The target was an AraC-type arabinose-binding/dimerisation domain-containing protein from metagenomes, possibly just one domain of it.

Target sequence: MKPFRSFARFQIRWKEALGRPECPYLYRWTFLFFGYSIRLHHWLKSDDRRCFHDHSSSLISIILRGHYINVTPTGRHHVKAGSIWRAKAESRHYLDIPKGGAWTLLFFGRPYRKWCFWVDGHRRMRPLKYFHKYGIIQDENYQ

Starting nanobody, numbered sequentially along the chain: DVQLQASGGGSVQAGGSLRLSCVASQNLDYSYDMGWYRQVPGSQRERVALIFYDDEDYAGSVEGRFTISRDNAKNSIYLQMNNLKPEDSAVYYCRAGNNNKYWGQGTQVTVSS

Predicted starting complex, target first:
């Protein structure tokens, strides 16, 4: 397979599985251009619900099919197909995905910060340290 | 299962540099265990460097000297090893795909005084 590095300003990542390969929580298709990205997500299971997380850029999310609950420090917000919402990169949340899943289309700006989990309500922790300290959701209990 | 081939090992004098490569047999997913590990005979394998999107994590003994990177177009991850020390001598392994059971073949790094 020929590498695509000669077009670093444009890149397609096709159907990446997040989580365990045999039981992913999310499939992601990504189109990258000049640091921006458009991502299609097929949510099968919830985010890590132990802690909120933030993002590396601001984003716009469009729910194409299904529904989910957007959980933030201010409450739980039901979001259904046809809804559009925006978040600043610093906003904290996780998605609670009901049985049946959801499809979302996301638009991300250019990354300008490193995203983290929020531990103990106010302490940011980078993902690799978080996963090594608290474990990965996709272990046997996430079935 | 993702099969991985590590390469780029060799012999070098202390203070030297080596660059390890790891090529996957299929597209790399964004697994949380992706990176480099090493083992000296008679010891347990130890984590050297991990990469997850824009996050990197290094063992304290190699921080500042080693750099991990990823090239999605080549299904590869790399370990740039600078200012090598004799205690860096080991067999180096790479992993991806959240499969803790299968290590594959490693690549030997030998650093002489």
């Amino acid at each position: 397979m020929k590498p695509f590095r000669s077009f670093a300003r444009f890149q397609i990542r096709w159907k990446e599985a997040l989580g365990r390969p045999e039981c992913p929580y999310l499939y992601r298709w990504t189109f990258l251009f000049f640091g921006y990205s458009i991502r299609l997500h097929h949510w099968l299971k919830s985010d890590d619900r132990r802690c909120f997380h933030d993002h590396s850029s601001s984003l716009i999310s469009i729910i194409l099919r299904g529904h989910y609950i957007n959980v933030t420090p201010t409450g739980r917000h039901h979001v259904k197909a046809g809804s559009i919402w925006r978040a600043k990169a610093e906003s904290r949340h996780y998605l609670d995905i009901p049985k049946g899943g959801a499809w979302t289309l996301l638009f991300f700006g250019r990354p300008y910060r490193k995203w983290c989990f929020w531990v103990d309500g106010h302490r940011r922790m980078r993902p690799l340290k978080y996963f090594h300290k608290y474990g990965i959701i996709q272990d046997e209990n996430y079935q | 299962d993702v099969q991985l081939q590590a390469s780029g090992g060799g012999s070098v004098q202390a203070g030297g540099s080596l660059r390890l490569s790891c090529v996957a047999s299929q597209n790399l997913d964004y697994s949380y265990d992706m990176g480099w590990y090493r083992q000296v005979p008679g010891s347990q394998r130890e984590r050297v460097a991990l990469i997850f999107y824009d996050d990197e994590d290094y063992a304290g003994s190699v921080e500042g000297r080693f750099t991990i990177s990823r090239d999605n177009a080549k299904n590869s991850i790399y370990l740039q090893m600078n200012n090598l020390k004799p205690e860096d001598s080991a067999v180096y392994y790479c992993r991806a795909g959240n499969n803790n059971k299968y290590w594959g073949q490693g690549t030997q790094v030998t650093v002489s005084s």

All structures here were computed, so every effect on binding is a prediction, not a measurement.

## Variant 1: CDR1 and CDR2

D29Y replaced binder Asp29, which lay against target Ala17, and L50F replaced Leu50, which met target Leu128 and His132. The predicted verdict was detrimental, so the starting design remained the incumbent. No reliable pose emerged. Either new ring may have been too bulky for that arrangement.

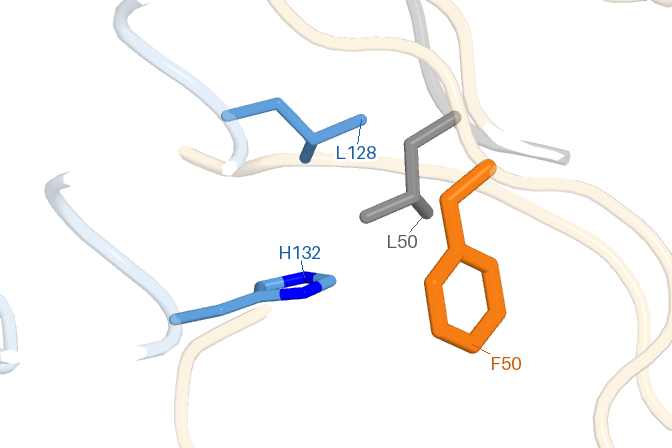
L50F beside target Leu128 and His132, with old side chains gray, new ones orange and target residues blue. In every panel, a dashed line is a polar contact in that particular model; the text counts only contacts that most of the models share.

## Variant 2: positions 29, 31 and 53

D29F, S31N and Y53Q changed the binder's Ala17 contact, a serine with no stable partner, and a tyrosine hydrogen-bonded to target Arg28. Predicted binding improved, making this the incumbent.

In a shifted pose, Asn31 hydrogen-bonded to target Glu16 and rested on Leu18, while Gln53 hydrogen-bonded to target Trp115. Phe29 found no lasting partner, and binder Tyr32 left target Phe131 and Ile136 for Pro21. The amides, able to donate and accept hydrogen bonds, plausibly helped, though neither was tested alone.

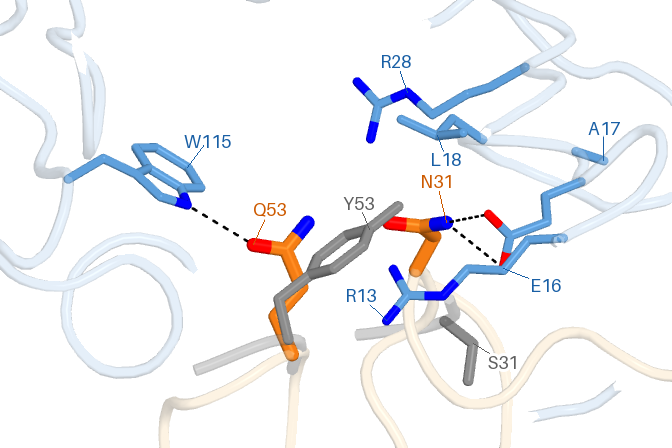
Y53Q and S31N among target Arg13, Glu16, Leu18, Arg28 and Trp115.

## Variant 3: CDR2 and CDR3

D54Y removed the binder aspartate holding target Arg126 through a salt bridge and a backbone hydrogen bond. N98K replaced an asparagine resting on target Ile136. Relative to the incumbent, the variant was expected to bind far worse, and it had no dependable pose. Losing an acid while adding a base probably suited this arginine-rich surface poorly.

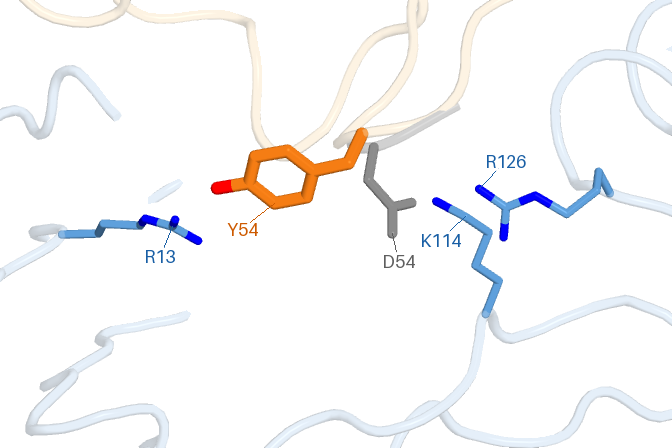
D54Y laid onto the earlier pose, near target Arg13, Lys114 and Arg126.

## Variant 4: neighbors in CDR3

N98S shortened the binder's contact with target Ile136, and N99I replaced an asparagine that only grazed target Arg20 and Asp139. Benchmarked against the incumbent, the variant ranked far lower for predicted binding. Its placement was uncertain, and such modest original contacts did not explain so large a drop.

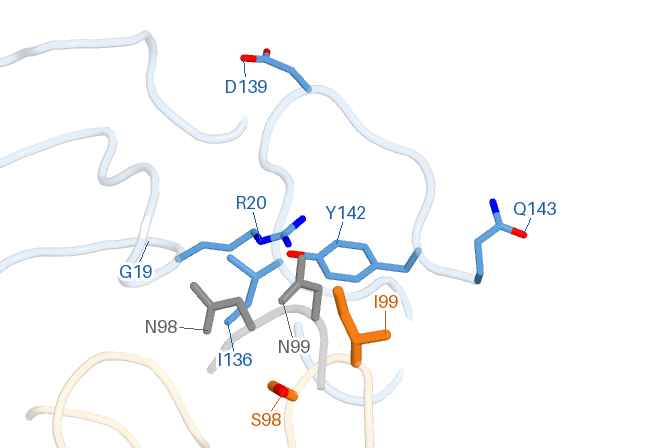
N99I and N98S near target Arg20, Ile136 and Asp139.

## Variant 5: along CDR1

Q26R, Y30R and Y32A changed binder Gln26, which brushed target Pro21; Tyr30, which lay on target Arg13; and Tyr32, which met target Gly19 and Pro21 and hydrogen-bonded to the Gly19 backbone. The edits left predicted potency about unchanged, and the incumbent stayed.

Arg26 and Ala32 made no consistent contact. Arg30 formed a salt bridge with target Glu16 but pressed against the like-charged Arg13. Gains and losses may have cancelled, or Tyr32 may have contributed little.

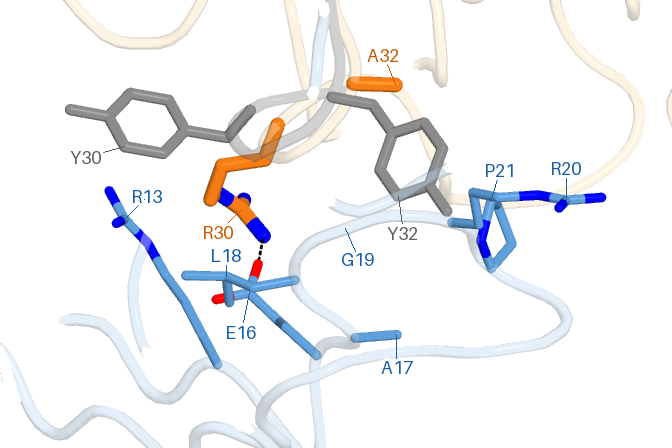
Y30R and Y32A near target Arg13, Glu16, Gly19 and Pro21.

## Variant 6: positions 28 and 52

L28R replaced a binder leucine touching target Pro21. F52P removed the ring nestled against target Trp115, Pro127, Leu128 and Phe131. The computed verdict was strongly detrimental, with no trustworthy pose. Proline probably could not cover that hydrophobic patch and may have distorted CDR2, although Arg28 could also have contributed.

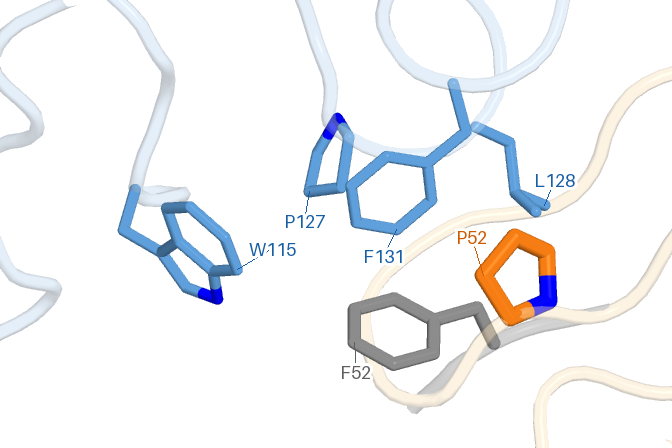
F52P laid onto the earlier pose, facing target Trp115, Pro127, Leu128 and Phe131.

## Variant 7: positions 30 and 55

Y30Q changed the binder ring lying on target Arg13. D55I replaced an aspartate that sat along target Arg126, Pro127 and Leu128, forming a salt bridge with the arginine and a hydrogen bond to the leucine's backbone. Modelled binding deteriorated sharply, and the pose was unresolved. Since Tyr30 had already proved replaceable, the likelier cause was Ile55, whose side chain could make neither polar interaction.

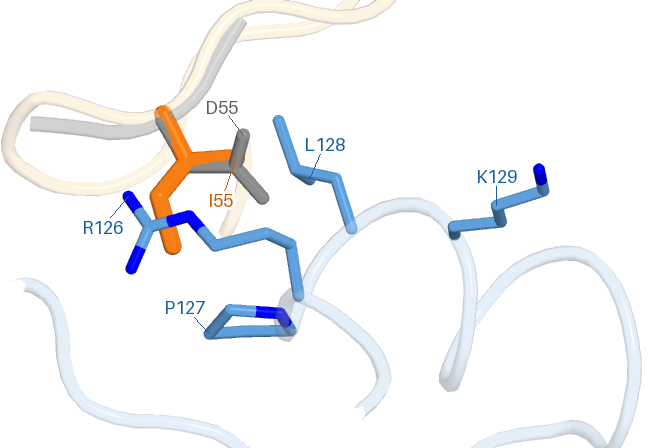
D55I laid onto the earlier pose, beside target Arg126, Pro127 and Leu128.

## Variant 8: positions 32, 33 and 52

Y32G removed the binder's contacts with target Gly19 and Pro21, D33T replaced an aspartate skimming target Leu128 and Ile136, and F52I changed the ring on the Trp115 patch. Compared with the incumbent, the prediction was much weaker binding, without a credible pose. Branched isoleucine may have been a poor substitute for a flat ring, and glycine may have loosened CDR1.

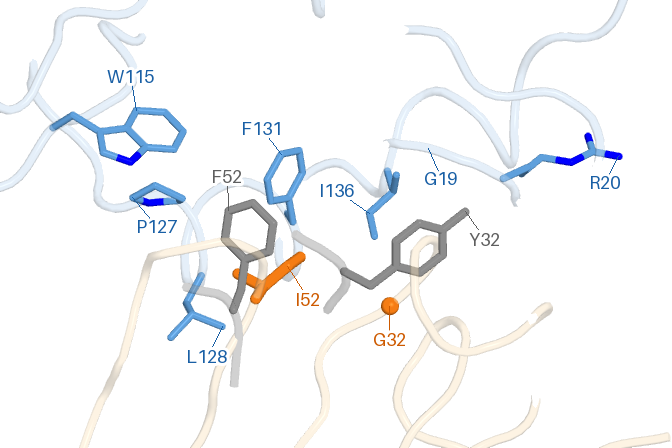
F52I and Y32G with target Gly19, Trp115, Pro127, Leu128 and Phe131.

## Variant 9: a pair of tyrosines

F52Y added a hydroxyl to the binder ring on that same patch, and N99Y enlarged the residue at the fringe of target Arg20 and Asp139. The variant ranked above the incumbent for predicted binding and replaced it.

Tyr52 kept the phenylalanine's partners, while Tyr99 settled against target Arg20 and Gln138. The added CDR3 packing was a plausible source of the gain, but the edits were not separated.

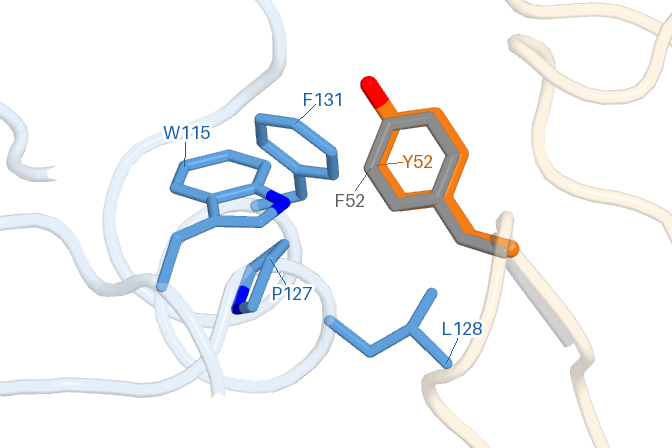
F52Y against target Trp115, Pro127, Leu128 and Phe131.

## Variant 10: positions 31 and 55

N31W replaced the binder's link to target Glu16 and Leu18, and D55Y replaced the acid gripping target Arg126 and the Leu128 backbone. Together they rendered the binder far less potent in the prediction, with no convincing pose. Large aromatics probably fitted poorly where compact polar groups had made specific bonds.

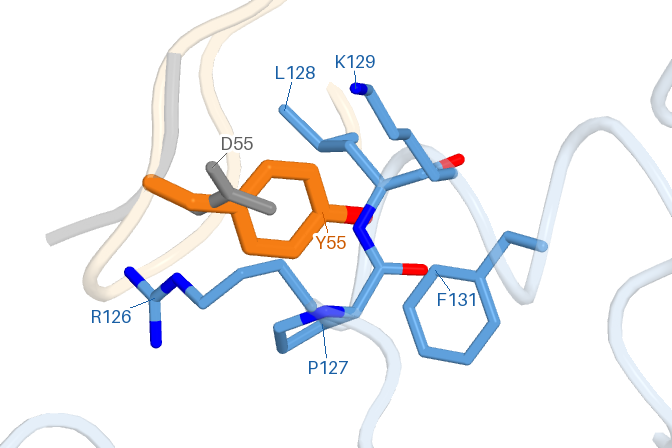
D55Y laid onto the earlier pose, near target Arg126, Pro127 and Leu128.

## Variant 11: moving an aspartate

Y30D changed a binder tyrosine by then only brushing target Arg13 and Glu16. D33I replaced the aspartate at the edge of target Leu128 and Ile136. The predicted verdict was beneficial, and this became the incumbent.

The pose shifted, with Ile33 packing against target Leu128 and Phe131 and Asp30 just reaching Arg13. Trading a charge for a hydrocarbon beside hydrophobic residues probably helped, though Asp30 may also have suited the positive surroundings.

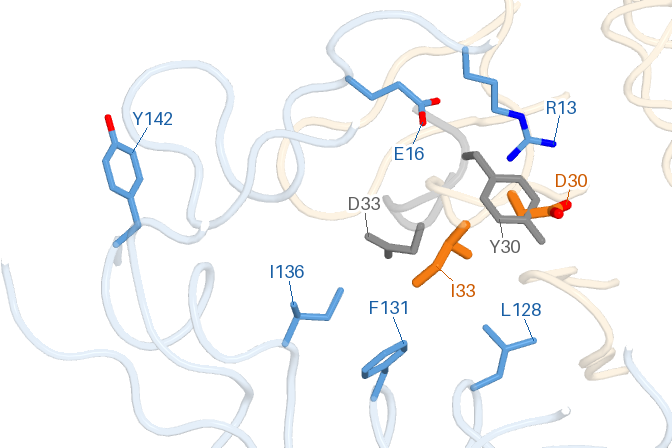
D33I and Y30D with target Arg13, Glu16, Leu128 and Phe131.

## Variant 12: positions 54, 56 and 99

D54E lengthened the binder acid paired with target Arg126, and E56I replaced a glutamate grazing target Leu128. Y99V shrank a residue now spanning target Gly19, Arg20, Ile136 and Asp139. Predicted binding fell far below the incumbent's.

Glu54 kept the backbone hydrogen bond and touched target Lys114, but lost the salt bridge. Ile56 still only grazed Leu128, Val99 lost Gly19 and Arg20, and binder Phe29 gained target Glu16. This suggested that side-chain reach mattered as well as charge.

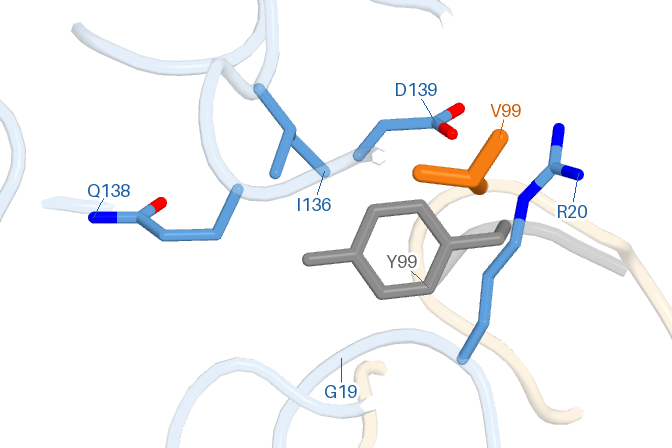
Y99V near target Gly19, Arg20, Ile136 and Asp139.

## Variant 13: positions 31, 50 and 54

N31S shortened the binder residue meeting target Glu16 and Leu18, L50P changed a contact with target Leu128, and D54Y removed an Arg126 partner. Relative to the incumbent, the variant was expected to bind worse.

Ser31 kept Glu16 but lost Leu18, and Pro50 still touched Leu128. In the altered pose, Tyr54 lay on target Phe4, Arg5, Ser56 and Pro111. Binder Asn27 reached target Arg13, while binder Asp30 and Glu56 formed salt bridges with target Arg39 and Lys114, respectively. These additions apparently did not repay the losses.

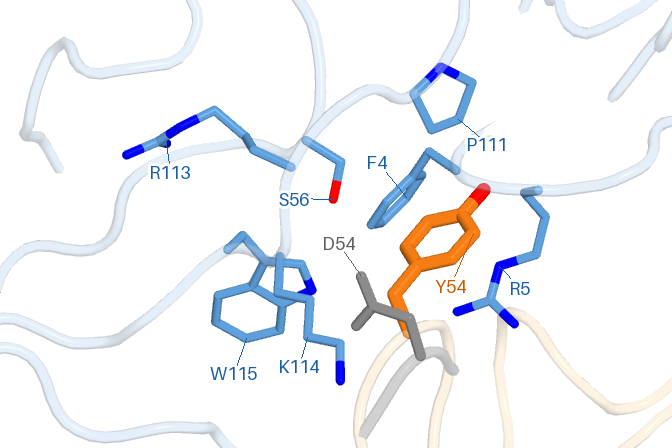
D54Y among target Phe4, Arg5, Ser56 and Pro111.

## Variant 14: within CDR2

I51S changed a binder isoleucine in marginal contact with target Leu128, and D54T neutralized the acid facing target Arg126. Measured against the incumbent's prediction, the variant ranked far lower.

Ser51 remained marginal, and Thr54 hydrogen-bonded to Arg126 without a salt bridge. The pose moved, and binder Asp55 lost target Pro127. A neutral hydrogen bond was probably insufficient, though removing Ile51 could also have unsettled the loop.

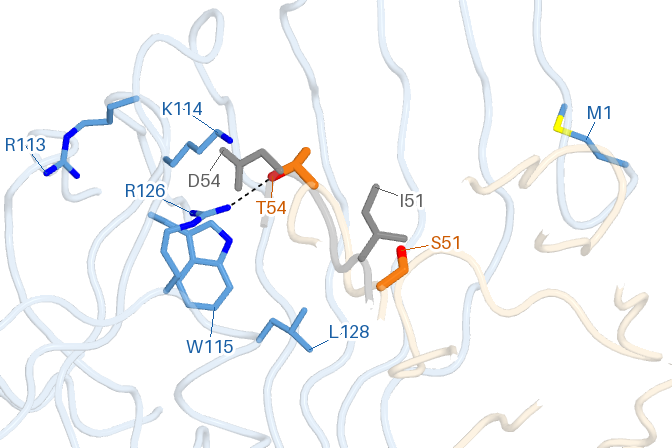
D54T and I51S near target Trp115, Arg126 and Leu128.

## Variant 15: CDR1 and CDR3

F29L replaced a binder ring now resting on target Gln11 and Arg13. N31D changed the partner of target Glu16 and Leu18, and Y99I changed the tyrosine spanning target Gly19, Arg20, Ile136 and Asp139. The edits lowered predicted potency.

The binder repositioned, putting Leu29 on target Glu16 and Ile99 on target Arg20 and Gln138. Asp31 kept Leu18 but hydrogen-bonded to the Gly19 backbone instead of Glu16, and binder Asp30 gained a salt bridge to target Arg28. Repulsion from Glu16 and the loss of aromatic surface were both plausible costs.

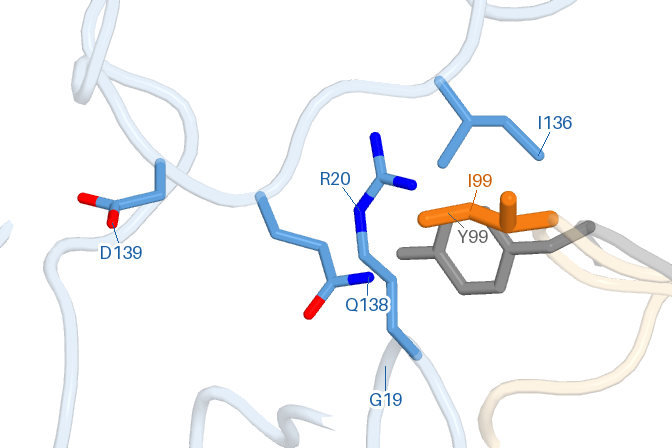
Y99I near target Gly19, Arg20, Ile136, Gln138 and Asp139.

## The final design

Variant 11 was the best overall, carrying D29F, Y30D, S31N, D33I, F52Y, Y53Q and N99Y. Its predicted binding was far better than the starting design's, with moderate confidence in the modelled interface.

Final sequence: DVQLQASGGGSVQAGGSLRLSCVASQNLFDNYIMGWYRQVPGSQRERVALIYQDDEDYAGSVEGRFTISRDNAKNSIYLQMNNLKPEDSAVYYCRAGNYNKYWGQGTQVTVSS

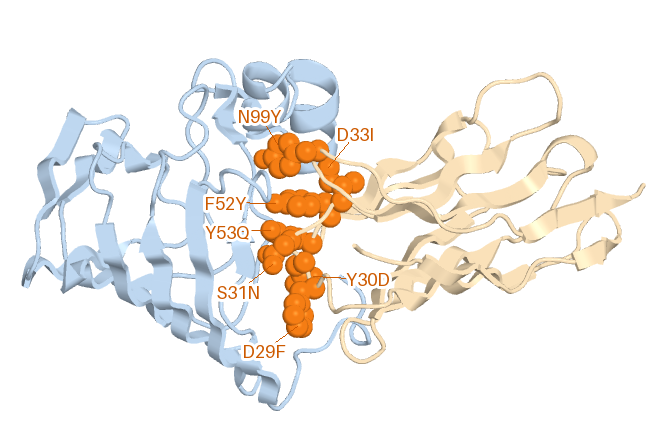
The final complex, with the target pale blue, the binder pale orange and side chains differing from the start as orange spheres.

The predictions favored an acidic CDR2 beside a hydrophobic contact area. Binder Asp54 and Asp55 both paired with target Arg126, and every variant replacing either fared worse, even with glutamate at 54. Target Pro127, Leu128 and Phe131 suited an aromatic at binder position 52, with Ile33, Leu50 and Asp57 also meeting Leu128.

Around that center, the models favored amides: Asn31 for target Glu16, Gln53 for target Trp115 and Asn98 for target Ile136. They also favored broad rings, with Phe29 on target Gln11 and Arg13, and Tyr99 reaching from target Arg20 to Asp139. Binder position 30 was more permissive.

The changes to avoid were losing either Arg126 salt bridge, putting proline or isoleucine at 52, and using a branched aliphatic at 99. Because edits always came in groups, each of these preferences remained an inference.